Reading an antibody interface on a bacterial Se/S carrier-like protein

The target is a bacterial putative Se/S carrier protein-like domain-containing protein, possibly just one domain of it: MAQGVILFPSIHFALRAEKLVKQKGILHKLIPVPRHLSSDCGVCLRVPWEKKEEVLGILGQGSVKVDGAHPLPDKS

The starting binder is an antibody Fv: VH: EVQLVQSGAEVKKPGSSVKVSCKASGGTLKNSNISWVRQAPGQGLEWMGGIITLLDATNYAQKFQGRVTITADESTSTAYMELSSLRSEDTAVYYCARKSNNEDGGISWGQGTLVTVSS VL: NFMLTQPHSVSESPGKTVTISCTRSSGNIGGYNVYWYQQRPGSAPTTVIYRNDKLPSGVPDRFSGSIDSSSNSASLTISGLKTEDEADYYCQSRDYSARTMVFGGGTKLTVL

Here is the predicted structure of the unmutated complex.
Amino acid sequence: MAQGVILFPSIHFALRAEKLVKQKGILHKLIPVPRHLSSDCGVCLRVPWEKKEEVLGILGQGSVKVDGAHPLPDKS
Amino acid sequence: EVQLVQSGAEVKKPGSSVKVSCKASGGTLKNSNISWVRQAPGQGLEWMGGIITLLDATNYAQKFQGRVTITADESTSTAYMELSSLRSEDTAVYYCARKSNNEDGGISWGQGTLVTVSS
Amino acid sequence: NFMLTQPHSVSESPGKTVTISCTRSSGNIGGYNVYWYQQRPGSAPTTVIYRNDKLPSGVPDRFSGSIDSSSNSASLTISGLKTEDEADYYCQSRDYSARTMVFGGGTKLTVL
């Protein structure tokens, strides 16, 4: 429901993150970095915000470098 | 890192279009960020636009919106920039630049393509 | 939108240290990564600093980058200047819209 994004220093880490999160069955999508955020690679991973800590734990165990995590505004 | 080889110099008439190619050698454009930057004689660098090839997502500087089209063909590892409605002010060297999909400092620049617009 | 302002030219003697500034007109320079490019006459640019302060492979460690939030600026510092460092230098950062890039006007470095 509520969404957030994980930022990465490169597309390599974004792709690794997507793979790991997919293997754990967590809802996700690679999207362009929202216009109010900045990232060198321009690609981020959108996840349910209530899953943020679980995702960060998965990525940490997989040695995926992360540049930050940010909630997204609600649509309505 | 990946070498970028651009197409050769072109001489164009005002009102025509030019399409510059940028081919990756020793690698691929898959999952790359490609920017196009130009430099008029004696002037600085000017960003025109770019593409995130993974998402097929393009973005253009407002100055070029409506005149520039950036595409990538991953099967041939080639990016393209097409600029239409050429004017004499478009005379410049056009560069492609690729941001590595790794964090190792990888921005590679093509050798540049001189486009001369004259009547 | 914003501008990145660099001095038009700087000069310094071989063996000395030079600092080239890059000041952001609005928005926080620390919110977006800054890149620095070197362009020798007749050549394509090459990256000398990425992500504010990091050196690509093959760039000598006498090149360094820094951010100063209080002056809203980035700096490129070159120590132990060599005549081969004579070039134009450009800073680059992103517009806060996250998908557009802005270059500084460039600085001509002369090594006397």

Numbering is sequential along each chain. Binder residues are marked VH or VL, and unmarked residues belong to the target. All structures and binding outcomes are computed rather than measured, and reflect a computational prediction of each variant's interface.

The site centres on a target loop running from Val33 to Gly42, with a hydrophobic patch (Leu30, Ile31, Pro32, Val43) and a helix (Ile11, His12, Phe13, Leu15) nearby. At the start, VH Lys99, VL Asn33, VL Tyr35 and VL Arg51 surround the loop's acidic Asp40, while CDR-H2 covers the hydrophobic patch.

The first mutant carries VH N31R and VH L55I. VH Asn31 rests against Leu15, and VH Leu55 lies across the hydrophobic patch. With these swaps in place, the binder appears in the model to underperform the running best. No reliable pose emerges, so contacts cannot explain the loss.

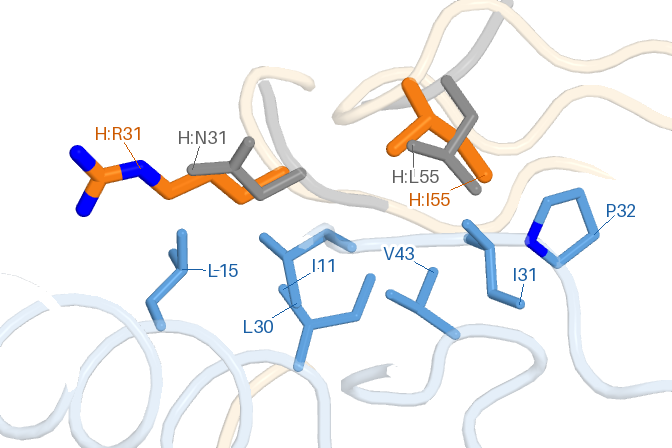
VH L55I and VH N31R beside target Ile11, Leu15, Leu30 to Pro32 and Val43, with old side chains gray, new ones orange and target residues blue. The close-ups each come from a single predicted structure, whose polar contacts are dashed; some don't hold up in repeat predictions, and the text doesn't count them.

The next mutant pairs VH N33F with VH L55V. VH Asn33, in CDR-H1, hydrogen-bonds to the Cys41 backbone, and VH Leu55 covers the patch. With both in place, the binder is predicted to underperform the running best. Again the pose is uncertain. On chemistry alone, phenylalanine cannot keep that hydrogen bond, and valine may be too short for the patch.

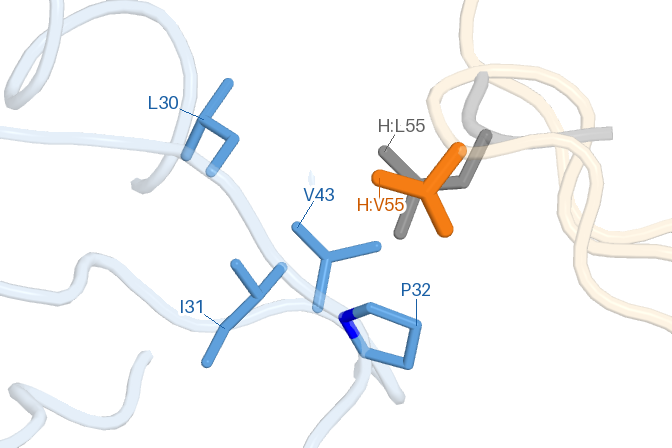
VH L55V beside target Leu30, Ile31, Pro32 and Val43.

Now take VH N33R with VL R51K. These replace the partner of the Cys41 backbone and a CDR-L2 arginine that forms salt bridges with Asp40 and Asp67. For this mutant, computed association is on par with the running best, so the starting design stays. VH Arg33 bonds to the Asp40 backbone, while VL Lys51 only grazes Pro9 and Asp40. VL Tyr96 gains a hydrogen bond to Asp40, and VH Lys99 loses its salt bridge there. Gains and losses may simply cancel.

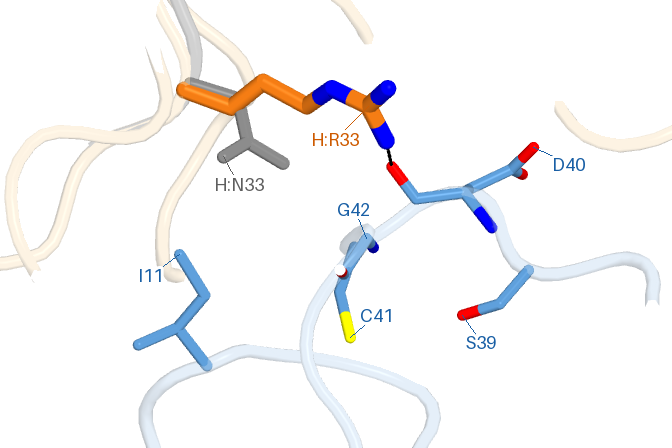
VH N33R beside target Ile11 and Ser39 to Gly42.

The binder is next changed by VL Y32S and VL Y96N. VL Tyr32, in CDR-L1, leans on Ser38, and VL Tyr96, in CDR-L3, just reaches Arg35 and His36. What follows for predicted binding is a large enhancement, and this mutant becomes the running best. VL Asn96 settles against Leu37 and Ser38 and hydrogen-bonds to the latter. VL Ser32 hardly meets Ser38, but the VL Gly31 backbone now bonds to it. Smaller side chains plausibly let the target loop find polar partners, outweighing a lost salt bridge between VH Lys99 and Asp40. Neither swap can be credited alone.

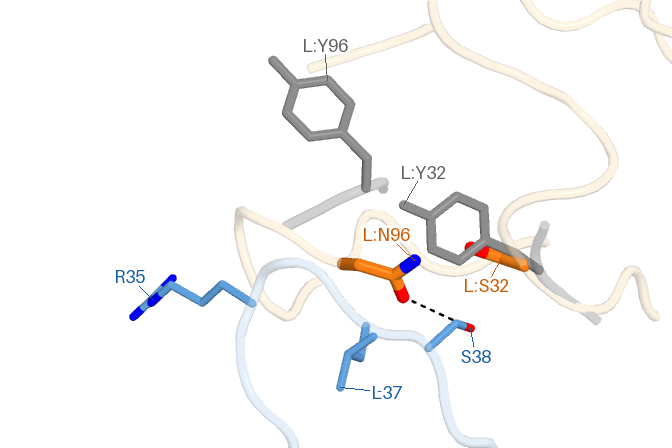
VL Y96N and VL Y32S beside target Arg35, Leu37 and Ser38.

On this background come VH K99N and VL S32Q. VH Lys99, in CDR-H3, still lies against Asp40, and VL Ser32 skims Ser38. After these swaps, modelled binding deteriorates. VL Gln32 bonds to Ser38, while VL Asn96 trades its own Ser38 bond for the backbones of Arg35 and Leu37. VH Asn99 makes no lasting contact, and VH Glu103 loses a salt bridge to Lys65. Asparagine is probably too short to reach Asp40.

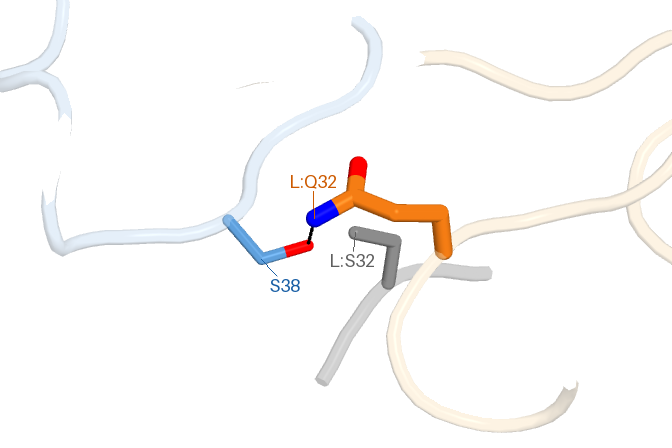
VL S32Q beside target Ser38.

Consider VH S100T with VL R99G. VH Ser100 has no stable target contact. VL Arg99, in CDR-L3, bonds to the Val33 backbone and lies along Arg35 despite their like charges. With these swaps, the modelled binder appears to fall far short of the running best. VL Gly99 scarcely reaches Arg35, VH Thr100 stays unengaged, and the VH Asn101 backbone loses its bond to Ser10. The arginine's contacts may be worth more than its repulsion costs, though the threonine could also disturb CDR-H3.

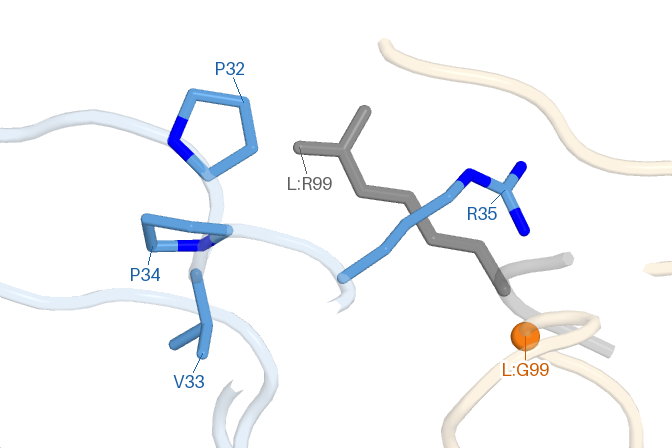
VL R99G beside target Pro32 to Arg35.

Another mutant combines VH N31D with VL S32Y, which restores the starting tyrosine. VH Asn31 rests on Leu15, and VL Ser32 lightly touches Ser38. With these in place, the binder is predicted to underperform the running best by a wide margin. VH Asp31 only brushes Ile11 and Leu15. VL Tyr32 leans on Ser38 again, but the VL Gly31 bond to Ser38 disappears, as does the VL Arg51 bridge to Asp67. A charge beside hydrophobic helix residues and a ring crowding Ser38 are both plausible causes.

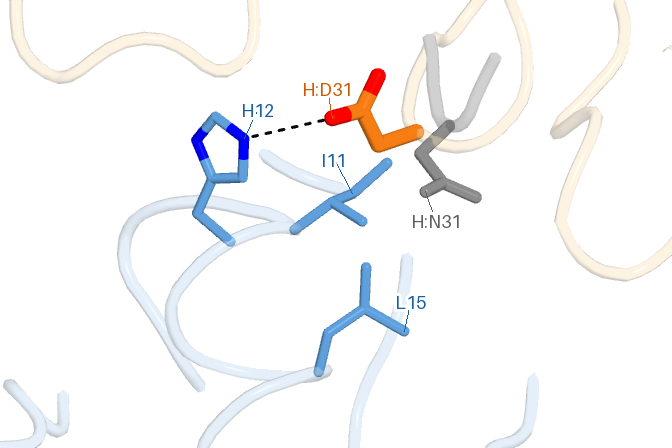
VH N31D beside target Ile11, His12 and Leu15.

VH N33F returns, now with VL R99I. The old side chains bond to the backbones of Cys41 and Val33, respectively. For this mutant, computed association is disfavored relative to the running best. VH Phe33 sits against Ile11 and Cys41, but VL Ile99 holds no steady contact, and CDR-H2 loses packing at Gly42 and Val43. VL Arg94 gains contacts with Ser39 and Asp40, which apparently cannot repay the lost packing and backbone bonds.

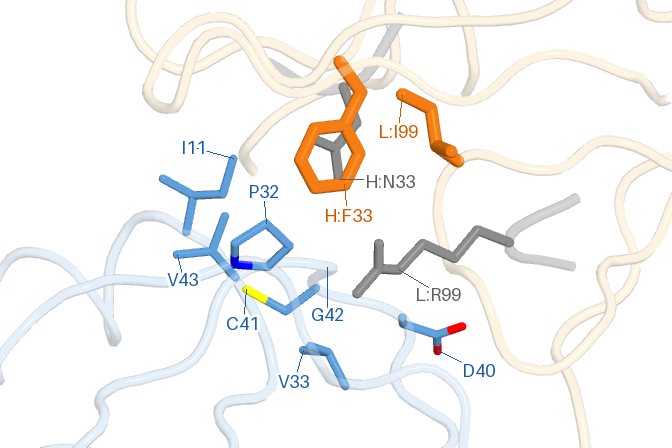
VH N33F and VL R99I beside target Ile11, Pro32, Val33 and Asp40 to Val43.

The binder is then changed by VH L55Y and VL G31Y. VH Leu55 touches Ile31, Pro32 and Val43, and VL Gly31 bonds to Ser38 through its backbone. What follows is a large predicted impairment. VL Tyr31 keeps the backbone bond. VH Tyr55 bonds to the backbones of Leu30 and Ile31 but leaves Val43, while VH Leu54 loses Leu15 and VH Asn101 loses its Ser10 bond. The larger ring on the patch may displace VH from the helix, so new hydrogen bonds need not mean a better fit.

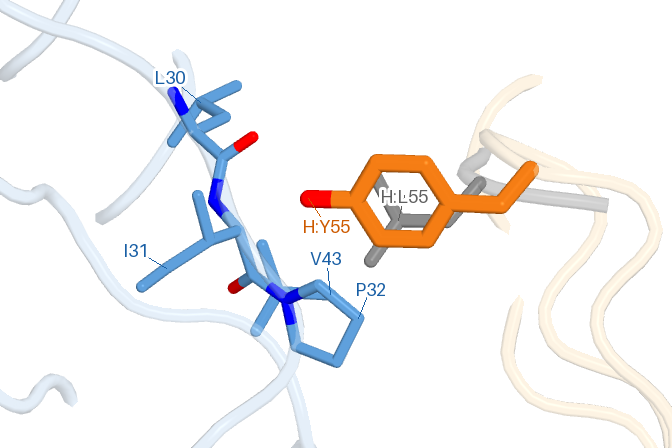
VH L55Y beside target Leu30, Ile31, Pro32 and Val43.

Next are VL Y35D and VL R99Y. VL Tyr35 both presses against Asp40 and hydrogen-bonds to it, and VL Arg99 holds Val33 and Arg35. After these swaps, modelled binding deteriorates sharply. VL Asp35 has no stable contact, VL Tyr99 only grazes Arg35 and Gly42, and the backbone bonds from VL Gly31 to Ser38 and from VL Ser97 to Arg35 vanish. Replacing a donor to Asp40 with another negative charge is probably costly, as is loosening the hold on the loop.

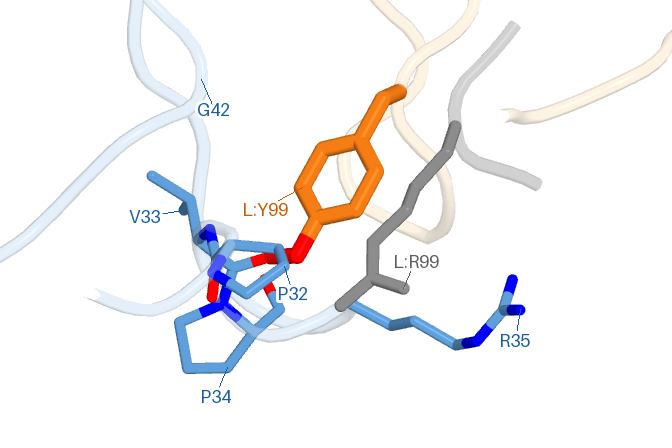
VL R99Y beside target Pro32 to Arg35 and Gly42.

VH N33Y with VL N33S alters an asparagine on each chain. The VH residue bonds to the Cys41 backbone, and the VL residue bonds to and rests against Asp40. With these swaps, the binder appears in the model to underperform the running best. VH Tyr33 merely brushes Ile11, and VL Ser33 keeps the hydrogen bond without the packing. Asp40 exchanges its salt bridge with VL Arg51 for one with VH Lys99. An aromatic ring seems a poor substitute for a backbone-bonding side chain at VH position 33.

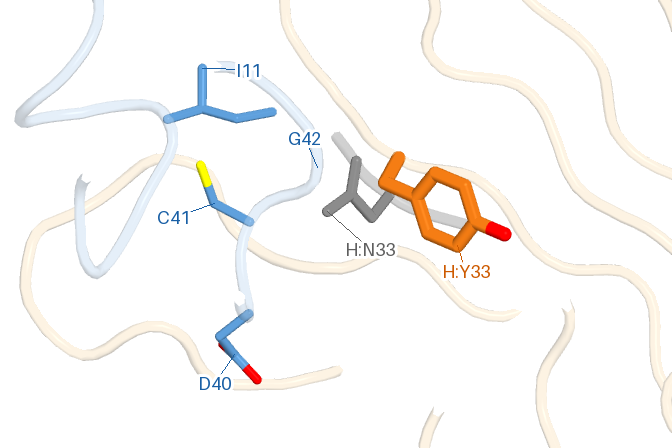
VH N33Y beside target Ile11 and Asp40 to Gly42.

Now take VL N96Y, a reversion, with VL R99Y. VL Asn96 engages Leu37 and Ser38, and VL Arg99 engages Val33 and Arg35. With both tyrosines in place, the binder is predicted to underperform the running best greatly. VL Tyr96 only skims Arg35 to Leu37, and VL Tyr99 finds no lasting partner. VL Ser32 gains a bond to Ser38, but the VL Gly31 and VL Ser97 backbone bonds are lost. The rings likely keep CDR-L3 from fitting closely against the target loop.

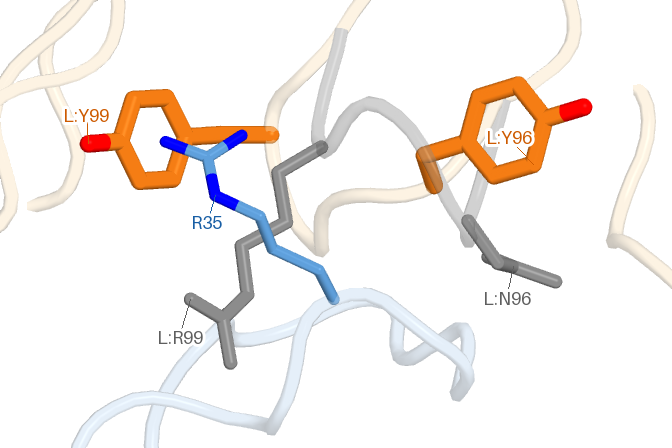
VL R99Y and VL N96Y near target Arg35, with the old binder laid onto the new pose.

VH K99R and VH N102D both lie in CDR-H3. VH Lys99 rests against Asp40, and VH Asn102 has no regular target contact. For this mutant, computed association is strongly favored over the running best, and both swaps are carried forward. VH Arg99 bonds to the Asp40 backbone and lies against Asp40 and Cys41. The backbones of VH Asp102 and VH Glu103 take over bonding to Ser10 from VH Asn101, and VH Glu103 meets His12 while giving up its Lys65 salt bridge. Arginine's broad donor group and a resettled CDR-H3 may both contribute.

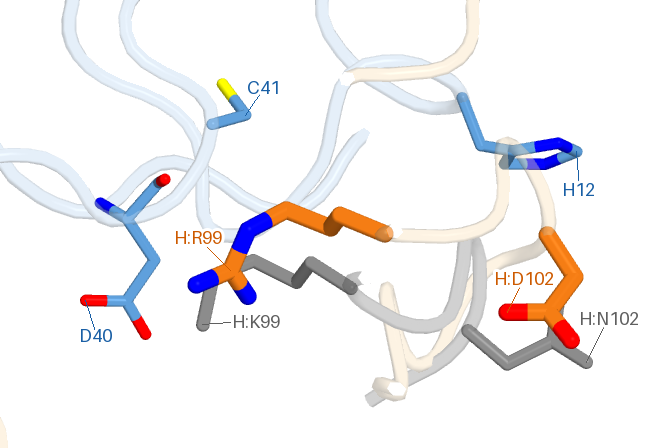
VH K99R and VH N102D beside target His12, Asp40 and Cys41.

The binder is next changed by VH D104I and VL N96F. VH Asp104 grazes Ser10, while VL Asn96 nestles against Leu37 and bonds to Ser38. What follows for predicted binding is severe impairment. VH Ile104 makes no steady contact, and VL Phe96 lies against Ser38 and Ser39 without a hydrogen bond. This suggests that packing alone is not enough at VL position 96, although losing the aspartate may also matter.

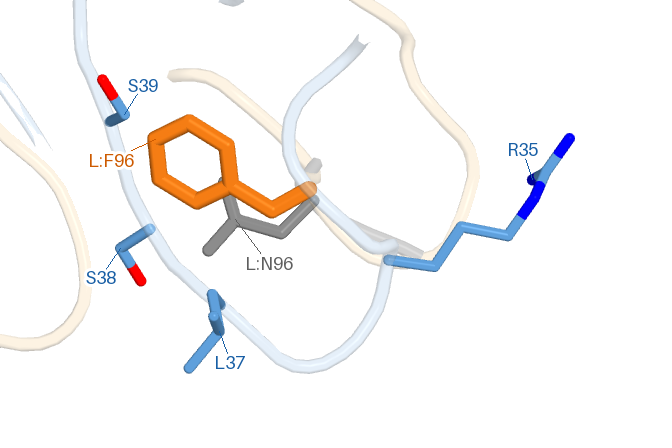
VL N96F beside target Arg35, Leu37, Ser38 and Ser39.

Consider VH D102L with VL R99V. VH Asp102 bonds to Ser10 through its backbone, and VL Arg99 contacts Val33 and Arg35. After these swaps, modelled binding deteriorates greatly. VH Leu102 hardly reaches Ser10, and VL Val99 has no stable partner. The backbone bonds from VH Glu103 to Ser10 and from VL Gly31 to Ser38 also go. Both CDR3 loops seem to lose their grip, which a new salt bridge from VL Arg94 to Asp40 does not offset.

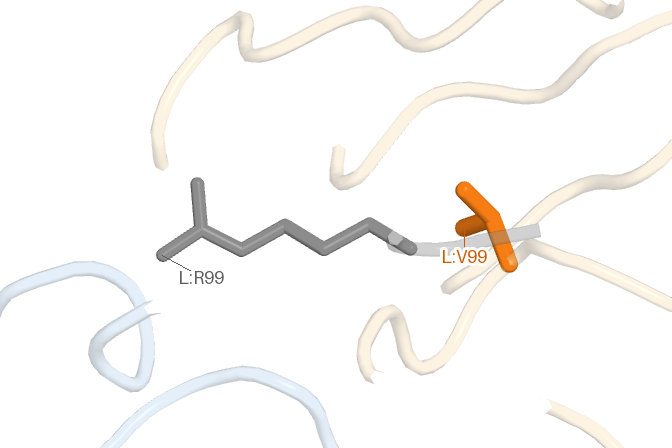
VL R99V, with the old binder laid onto the new pose and no target residue close enough to draw.

The overall best design carries VH K99R, VH N102D, VL Y32S and VL Y96N. Its interface is confidently modelled, and it is predicted to bind far better than the start.

Its sequence is: VH: EVQLVQSGAEVKKPGSSVKVSCKASGGTLKNSNISWVRQAPGQGLEWMGGIITLLDATNYAQKFQGRVTITADESTSTAYMELSSLRSEDTAVYYCARRSNDEDGGISWGQGTLVTVSS VL: NFMLTQPHSVSESPGKTVTISCTRSSGNIGGSNVYWYQQRPGSAPTTVIYRNDKLPSGVPDRFSGSIDSSSNSASLTISGLKTEDEADYYCQSRDNSARTMVFGGGTKLTVL

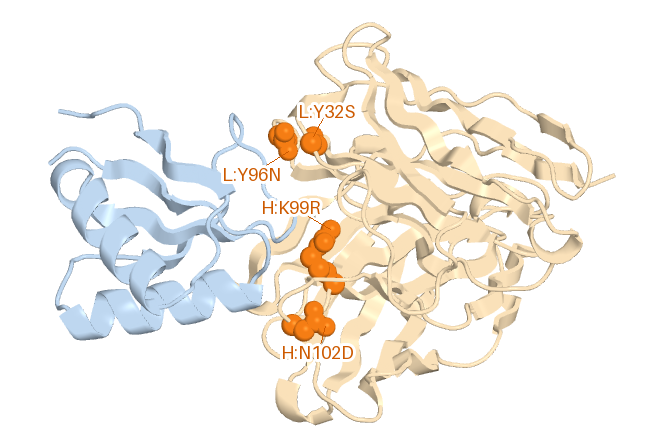
The whole final complex, with the target pale blue, the binder pale orange and side chains that differ from the start as orange spheres.

The predictions favor a binder that follows the target loop closely with hydrogen bonds. Around Ser38, that means small polar side chains, VL Ser32 and VL Asn96, alongside the VL Gly31 backbone. Around Asp40 and Cys41, it means donors and positive charge from VH Asn33, VH Arg99, VL Asn33, VL Tyr35 and VL Arg51. The long VL Arg99 reaches the Val33 backbone despite nearby Arg35. On the flanks, VH Leu54 and VH Leu55 supply aliphatic cover for Leu15 and the hydrophobic patch, and a CDR-H3 carrying VH Asp102 offers its backbone to Ser10.

The predictions disfavor mutants with aromatic rings at VH position 33 or VL positions 32 and 96, charge at VH position 31, aspartate at VL position 35, a short side chain at VH position 99, or any tested replacement of VH Leu55 or VL Arg99. Because every swap is tested with a partner, these preferences are inferences from pairs. Together they suggest that close fit and backbone hydrogen bonds matter more on this target than keeping every salt bridge.